# Designing a Helical Binder for an Arf-GAP Domain

Arf-GAP domains help small Arf GTPases hydrolyse GTP. The target here is an Arf-GAP domain-containing protein from Mortierellaceae, and the site poses a mixed chemical problem. Much of it is greasy and aromatic, which rewards close-fitting hydrophobic side chains. Threaded through it are charged groups and exposed backbone, which ask for polar partners placed just so. A small helical binder has to satisfy both along the same few turns.

All structures and outcomes below are computed; nothing was measured at the bench.

Target sequence: MATRSARTADKTTNDKHTRILKTLLQKPENKFCVDCRKKDPRWASFNIGCFMCIRCSGVHRSMGTHISKVKSVDLDSWTAEQVENMIKWGNGKVNKYWEARLPEANIPNEK

Starting binder: PSAYDIEMFHLGLIVLVKEYVRTIHRLRRLRAPKADERAARRRFVRRLYELYRKFGMSSPEQIEAEEEEEAQ

Here is the predicted structure of the unmutated complex.
Amino acid sequence: MATRSARTADKTTNDKHTRILKTLLQKPENKFCVDCRKKDPRWASFNIGCFMCIRCSGVHRSMGTHISKVKSVDLDSWTAEQVENMIKWGNGKVNKYWEARLPEANIPNEK
Amino acid sequence: PSAYDIEMFHLGLIVLVKEYVRTIHRLRRLRAPKADERAARRRFVRRLYELYRKFGMSSPEQIEAEEEEEAQ
Repeated sequence: MATRSARTADKTTNDKHTRILKTLLQKPENKFCVDCRKKDPRWASFNIGCFMCIRCSGVHRSMGTHISKVKSVDLDSWTAEQVENMIKWGNGKVNKYWEARLPEANIPNEK
Repeated sequence: PSAYDIEMFHLGLIVLVKEYVRTIHRLRRLRAPKADERAARRRFVRRLYELYRKFGMSSPEQIEAEEEEEAQ
């Protein structure tokens, strides 16, 4: 089955993806949890594109898997798309957007 | 949905998620009743539903039904 063909390649590919994620974690903006600033986050929301500590990952999981998709940097398998999204965003970009939008209450309306 | 809609949805999601996580941490620090966390979650889900609808993302009904079932 073609859908399962990547599992052995997944180990080698996942090792590569894990190395990329660990390199991202060395960036200054990713050294601290996106939410509470606890040092050395080891969890991530791969759809949002942020790194977080285990406590904040619990809050993310409680929102529902359709809202924040949480993985461990070290323990879970990562697809190329998921890794690319972490590269695109990261804690710096996420926090810059959040800080620029304080005290916004509205979501962009039609215009 | 267009690339613009996907990007705007993502930005809106960042705001909603960060507001929610901040609220949950505050309530837990204050040892607030669990009802306060449930109320915060209901407001978050409502705003999220509006965000999905606004940008033409995946069916909010399927997401809403799952959240309503869990919330009861």

The starting design was the first reference. Each mutant was compared with the reference of the moment and replaced it only if predicted to be better.

## Helix 1 against Ile48 and Trp89

The mutant bearing His10Trp, Lys18Asp and Arg41Ser was predicted to underperform the reference by a wide margin, so the reference stood. In the reference, the binder's His10 hydrogen-bonded to the backbone of the target's Ile48 and rested on Ile48 and Trp89. Lys18 formed a salt bridge with the target's Asp35, and Arg41 hydrogen-bonded to the backbone of Ser62 and Met63. The mutant could not be placed reliably, so its new contacts are unreadable. One likely problem is that Asp18 would bring negative charge towards Asp35.

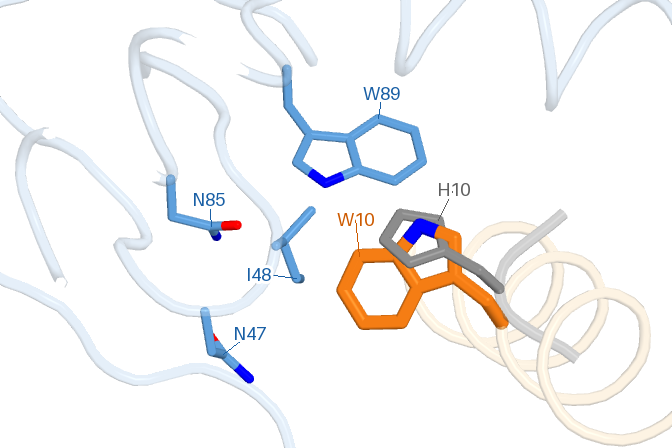
His10Trp near the target's Asn47, Ile48, Asn85 and Trp89, with the old side chain in gray, the new one in orange and target residues in blue. Throughout, dashed lines are the polar contacts of just the one model drawn; only those that persist from model to model count as bonds in the text.

Swapping in Leu16Gln, Val17Ile and Tyr52Asp was predicted to leave a much weaker binder, and the swaps were dropped. Ile17 kept Val17's contacts with the target's Ile48 and Met63 and added Ile67. Asp52 lost Tyr52's light touch on His66, and the binder's unchanged Val15 came away from Tyr97. Position 16 had no lasting target contact before or after. These changes look too modest to explain so large a drop.

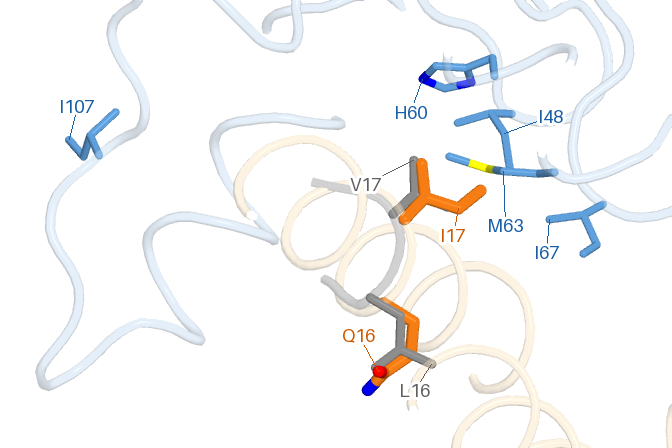
Val17Ile and Leu16Gln, with the target's Ile48, His60, Met63, Ile67 and Ile107.

Had the binder taken on Met8Trp and Leu13Val, the predicted result would have been a loss of binding, so neither was kept. Trp8 found only a glancing contact with the target's Tyr97, where Met8 had none. Leu13 had lightly touched Asn47, Ile48 and Ile67, and Val13 lost all of that. Valine's shorter side chain probably reaches less of this patch.

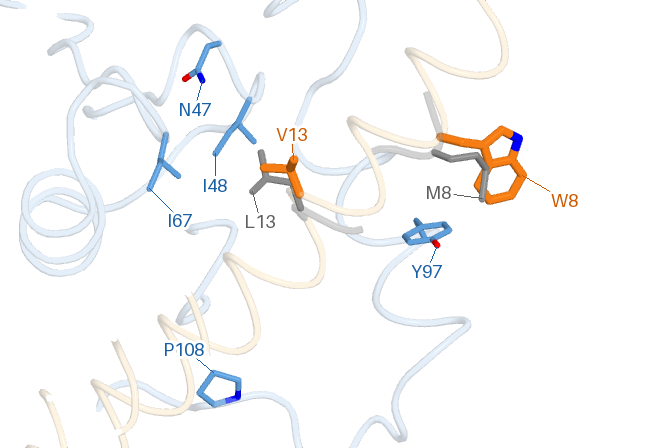
Met8Trp and Leu13Val, with the target's Asn47, Ile48, Ile67, Tyr97 and Pro108.

The mutant bearing His10Met, Leu13Val and Glu67Gln was predicted to fall far short of the reference, which remained in place. His10 and Leu13 had the roles already described, while Glu67, on helix 3, skimmed Met63, Gly64 and Ile67. Again no dependable placement emerged. Methionine lacks histidine's polar ring, which may matter beside the Ile48 backbone, but the three swaps cannot be separated.

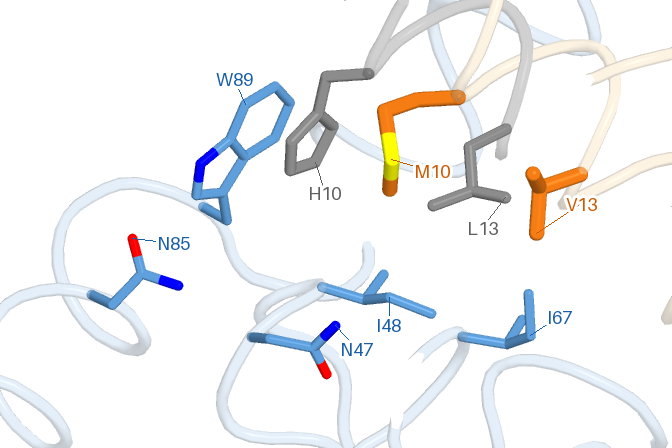
His10Met and Leu13Val, with the target's Asn47, Ile48, Ile67, Asn85 and Trp89.

## Around Trp98, Met63 and Val59

Swapping in Glu19Tyr, Phe44Gln and Lys54His was predicted to leave an equally good binder, and the reference was retained. Tyr19 lay against the target's Trp98, as Glu19 had. Gln44 lost Phe44's contact with Ile67 and kept only a faint one with Met63. Position 54 stayed clear of the target. An aromatic ring beside Trp98 may have offset the thinner contact at 44, though the mixture cannot show it.

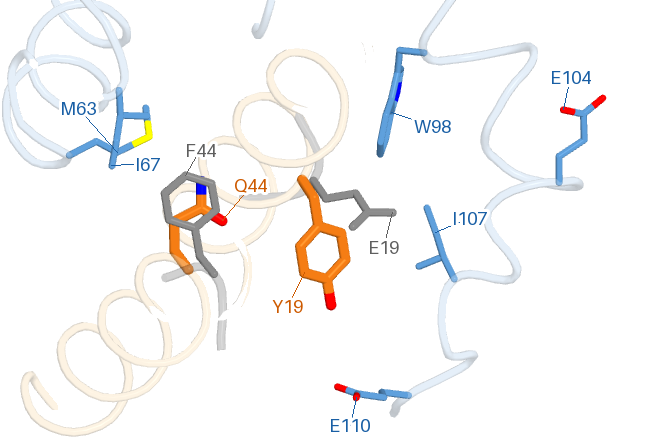
Glu19Tyr and Phe44Gln, with the target's Met63, Ile67, Trp98, Glu104, Ile107 and Glu110.

Had the binder taken on Ile24Tyr and Arg47Tyr, the predicted result would have been an improvement in binding; this mutant became the new reference. Tyr24 sat on the target's Val59, just as Ile24 had, and position 47 made no lasting target contact either way. Elsewhere, His10 gained a hydrogen bond to the backbone of Asn47, and Leu13 settled more firmly against Ile48 and Ile67. The swapped residues' own contacts do not explain the gain.

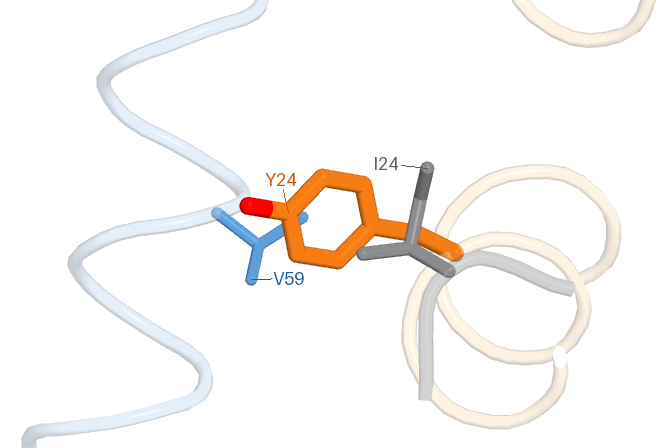
Ile24Tyr beside the target's Val59.

The mutant bearing Arg22Asn, Arg29Asn and Arg41Glu was predicted to do far worse than the reference, and was set aside. Asn22 still touched the target's Trp98, and position 29 had no steady contact in either version. The visible loss was at 41, where Arg41 had hydrogen-bonded to the backbone of Ser62 and Glu41 did not. Reversing the charge there may have hurt, though the other swaps could have contributed.

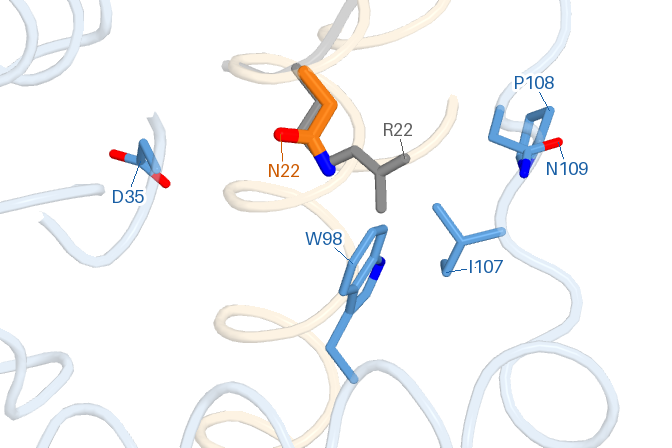
Arg22Asn, with the target's Asp35, Trp98, Ile107, Pro108 and Asn109.

## The aromatic wall and helix 2

Swapping in Leu11Phe, Lys18Leu and Arg26Glu was predicted to leave the binder about as good as before, so the reference did not change. Leu18 gave up the salt bridge with the target's Asp35 and the hydrogen bonds to Asn95 and the backbone of Val34, but stayed against Val94 and Trp98. Phe11 left Trp89, held Tyr97 and reached Leu102. Position 26 remained off the target. Leucine's greasy side chain suits Val94 and Trp98, which may have softened the polar losses.

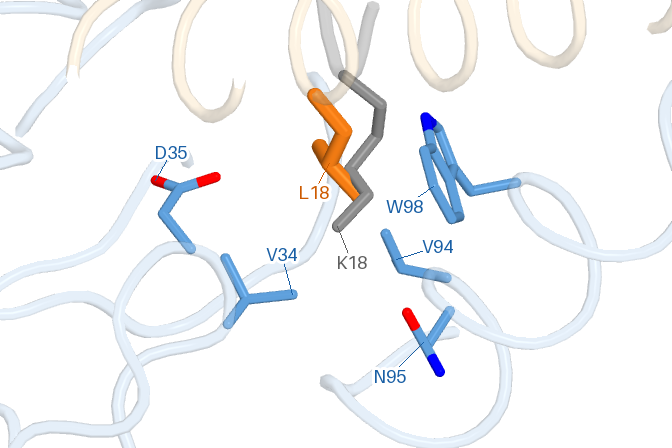
Lys18Leu, with the target's Val34, Asp35, Val94, Asn95 and Trp98.

Had the binder taken on Val17Trp and Glu19Phe, the predicted result would have been a large loss of binding, and both were discarded. Val17 had rested on the target's Met63, while Glu19 only grazed Trp98. The mutant had no trustworthy placement, so its contacts cannot be compared. Tryptophan is far larger than valine and may simply not fit at 17.

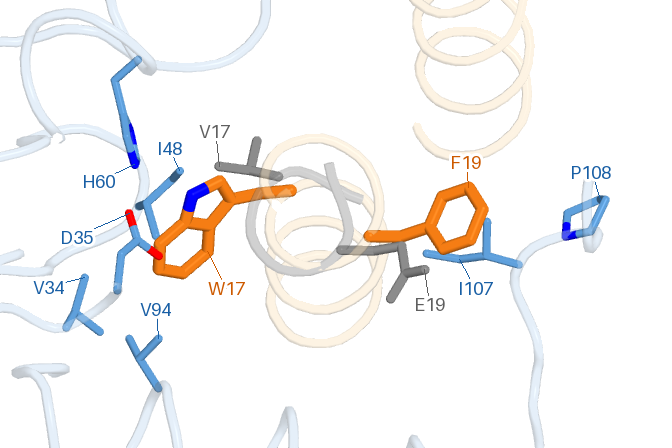
Val17Trp and Glu19Phe, with the target's Val34, Asp35, Ile48, His60, Val94, Ile107 and Pro108.

The mutant bearing Leu48Phe and Ile63Glu was predicted to perform like the reference, and did not replace it. Phe48 kept Leu48's contact with the target's Ile67, and position 63 made no steady contact before or after. Exchanging one hydrophobic side chain for another probably preserved the character of this spot.

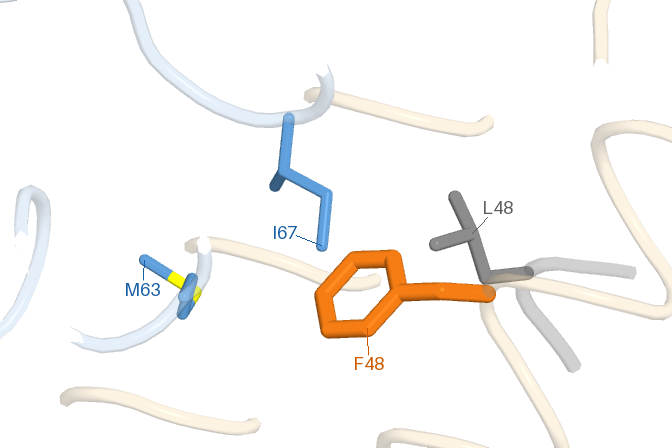
Leu48Phe, with the target's Met63 and Ile67.

Swapping in Leu11Lys, His25Gln and Tyr52Trp was predicted to leave a weaker binder, so the reference carried on. Lys11 still lay along the target's Trp89 and Tyr97. Gln25 exchanged His25's firm contact with Cys56 for light ones with Asp35, Cys36 and Cys56, and Trp52 lost the brush with His66. Leu13 also came off Ile48, and Lys18 off Val94. A charged lysine is probably a poorer match than leucine for the aromatic surface.

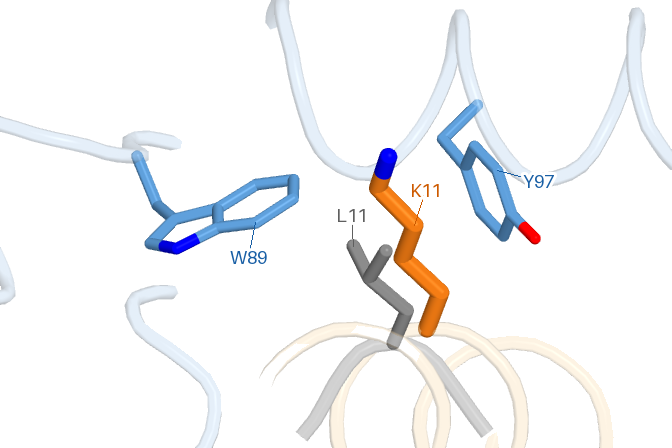
Leu11Lys, with the target's Trp89 and Tyr97.

Had the binder taken on Leu13Gln and Phe44Ser, the predicted result would have been a loss of binding, and they were not adopted. Gln13 traded hydrophobic contact with the target's Ile48 and Ile67 for a hydrogen bond to the Ile67 backbone. Ser44 lost Phe44's hold on Met63 and Ile67. A salt bridge from Glu7 to Lys88 and a contact from Tyr20 to Val59 appeared elsewhere. Small or polar side chains may not repay the greasy contact given up here.

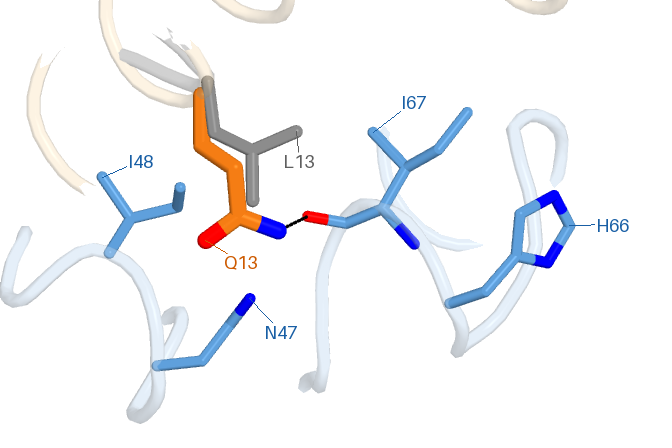
Leu13Gln, with the target's Asn47, Ile48, His66 and Ile67.

## Val59, Met63 and Ile67

The mutant bearing His10Trp and Val21Thr was predicted to trail the reference badly, leaving it in place. His10 was now hydrogen-bonded to Trp89 and to the backbone of Asn47 and Ile48, while resting on Ile48 and Trp89. Val21 lay against Asp35 and Val59. No reliable arrangement survived the swaps. Tryptophan's bulk may be too much for His10's place, although Thr21, more polar than valine, could also have contributed.

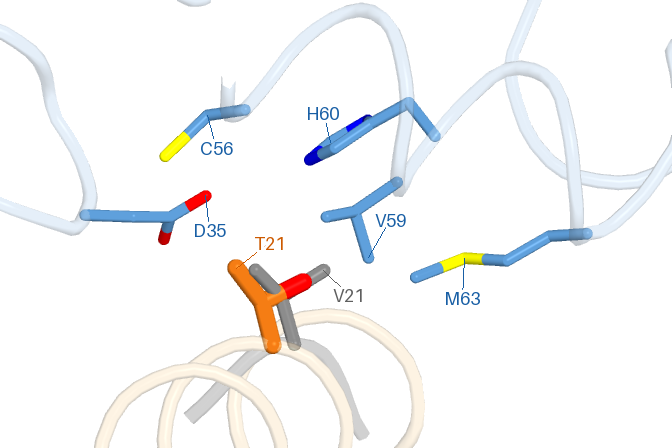
Val21Thr, with the target's Asp35, Cys56, Val59, His60 and Met63.

Swapping in Val17Ile, Phe44Tyr and Pro60Lys was predicted to leave a much weaker binder, and none was carried forward. Yet Ile17 touched more of the target: Ile48, His60, Ile67 and Ser68 as well as Met63. Tyr44 hydrogen-bonded to the Met63 backbone but lost Ile67, and Lys60 found no steady partner. Leu13 left Ile67, Lys18 left Val94 and Arg22 left Trp98. Isoleucine's extra bulk may have disturbed its neighbors, though the swaps came together.

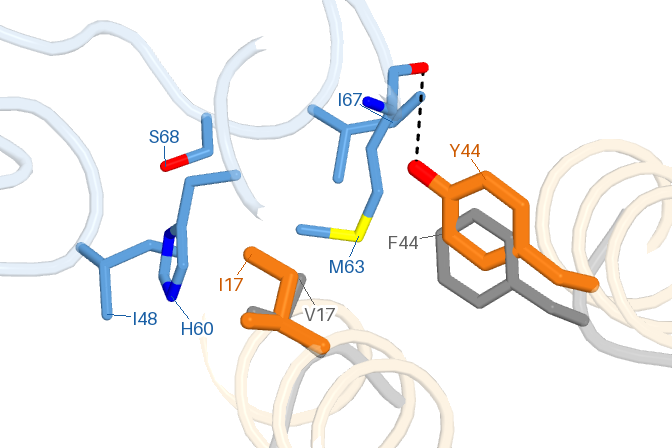
Val17Ile and Phe44Tyr, with the target's Ile48, His60, Met63, Ile67 and Ser68.

Had the binder taken on Arg41Lys and Phe44Tyr, the predicted result would have been a loss of binding, so the reference was unchanged. Lys41 preserved the hydrogen bond to the Ser62 backbone. Tyr44 moved from Met63 and Ile67 to Ile107. The lost hydrophobic contact at 44 is a plausible cause.

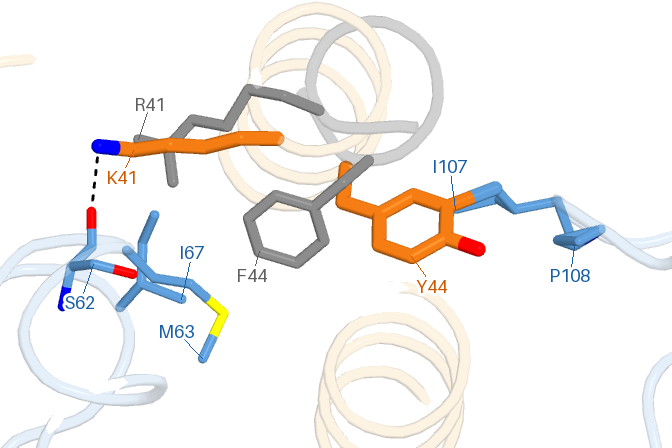
Phe44Tyr and Arg41Lys, with the target's Ser62, Met63, Ile67, Ile107 and Pro108.

The mutant bearing Arg41Lys, Phe44Tyr and Leu48Phe was predicted to outperform the reference, and took its place. Lys41 again held the Ser62 backbone, Tyr44 only skimmed Met63, and Phe48 covered His66 as well as Ile67. Tyr20 gained Val59, while Leu13 lost Ile67. Only Phe48 separates this mutant from the previous one, so it turned the prediction around in this setting. Its larger aromatic side chain may make up for what Tyr44 gave away.

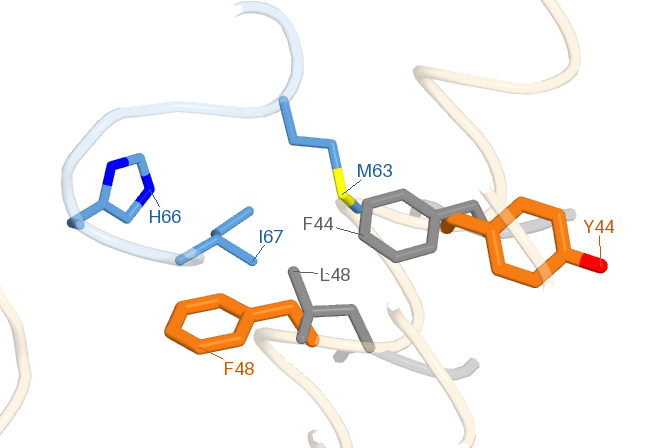
Leu48Phe and Phe44Tyr, with the target's Met63, His66 and Ile67.

## Asp35, Trp98 and Val59

Swapping in Lys18Tyr and Arg22Gln was predicted to leave a much weaker binder, and both were rejected. Tyr18 stayed near Asp35 and Trp98 but lost the salt bridge and the hydrogen bonds to Asn95 and the Val34 backbone. Gln22 exchanged its contact with Trp98 for a hydrogen bond to the Asp35 backbone. The whole binder also shifted, with Leu13 leaving Ile48 and Val15 leaving Arg101. Losing the salt bridge may have hurt, but Leu18 lacked it too, so that is unlikely to be the full story.

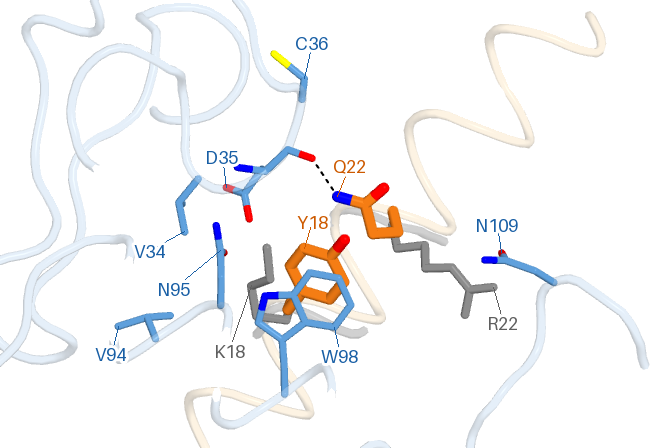
Lys18Tyr and Arg22Gln, with the target's Val34, Asp35, Cys36, Val94, Asn95, Trp98 and Asn109.

Had the binder taken on Tyr24Ile and Tyr47Arg, the predicted result would have been an improvement in binding; the mutant became the reference. These swaps restored the starting residues at both positions. Ile24 still met Val59, and Arg47 stayed off the target. Leu16 gained Met63, Tyr20 a hydrogen bond to Ser62, and Val21 a contact with His60, while Phe48 let go of His66. The opposite swaps had helped earlier, so their value seems to depend on the surrounding sequence, for reasons the contacts do not reveal.

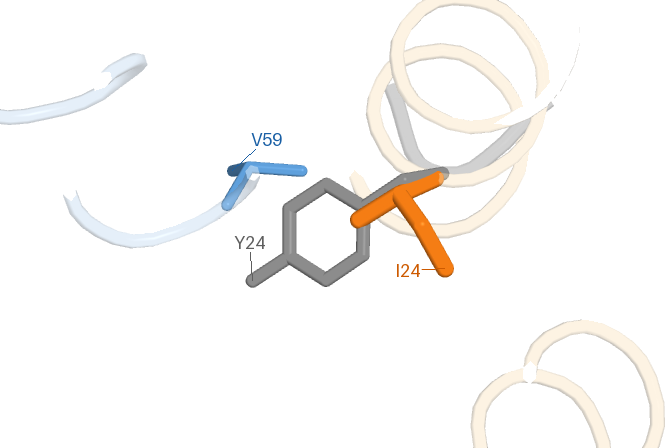
Tyr24Ile beside the target's Val59.

That last mutant was the best overall, and was predicted to be a far stronger binder than the starting design. It differs from the start by Arg41Lys, Phe44Tyr and Leu48Phe.

Final binder: PSAYDIEMFHLGLIVLVKEYVRTIHRLRRLRAPKADERAAKRRYVRRFYELYRKFGMSSPEQIEAEEEEEAQ

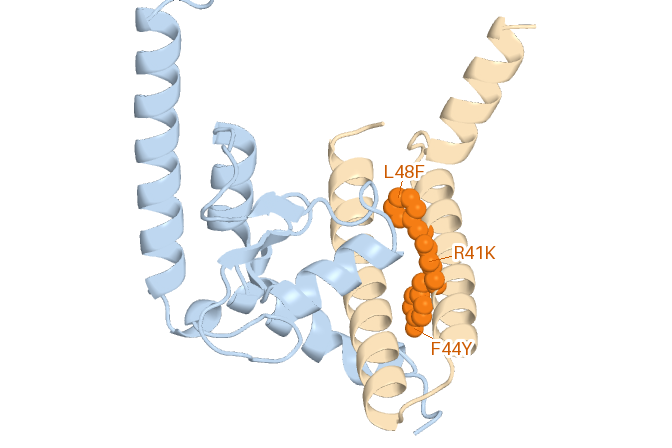
The whole final complex, with the target in pale blue, the binder in pale orange and the side chains that differ from the start as orange spheres.

## What this target wants from a binder

The predictions favor a helix 1 with a hydrophobic face and a few well-placed polar groups. Position 10 favors histidine, which meets Ile48 and Trp89; every mutant with tryptophan or methionine there lost its reliable placement, though always alongside other swaps. Position 13 favors leucine against Ile48, since mutants with valine or glutamine did worse. Position 17 favors compact valine: isoleucine and tryptophan appeared only in mutants that fell far behind, even when isoleucine touched more of the target.

Leucine at 11 suits Trp89 and Tyr97. Phenylalanine was tolerated in company, while lysine came with a loss. Lysine at 18 pairs with Asp35; aspartate and tyrosine accompanied large losses, but leucine did not, so the salt bridge may not be essential. Arginine at 22 is worth keeping near Trp98, with the caution that its replacements were never tested alone.

On helix 2, position 41 favors a positively charged side chain that can reach the Ser62 backbone. Position 48 favors a hydrophobic one against Ile67, with phenylalanine clearly helpful once Lys41 and Tyr44 were present. Position 44 depends on its neighbors, so tyrosine there is best considered together with Phe48.

What to avoid, on these predictions, is extra bulk at 10 or 17, negative charge at 18 or 41, and the assumption that more contact means better binding.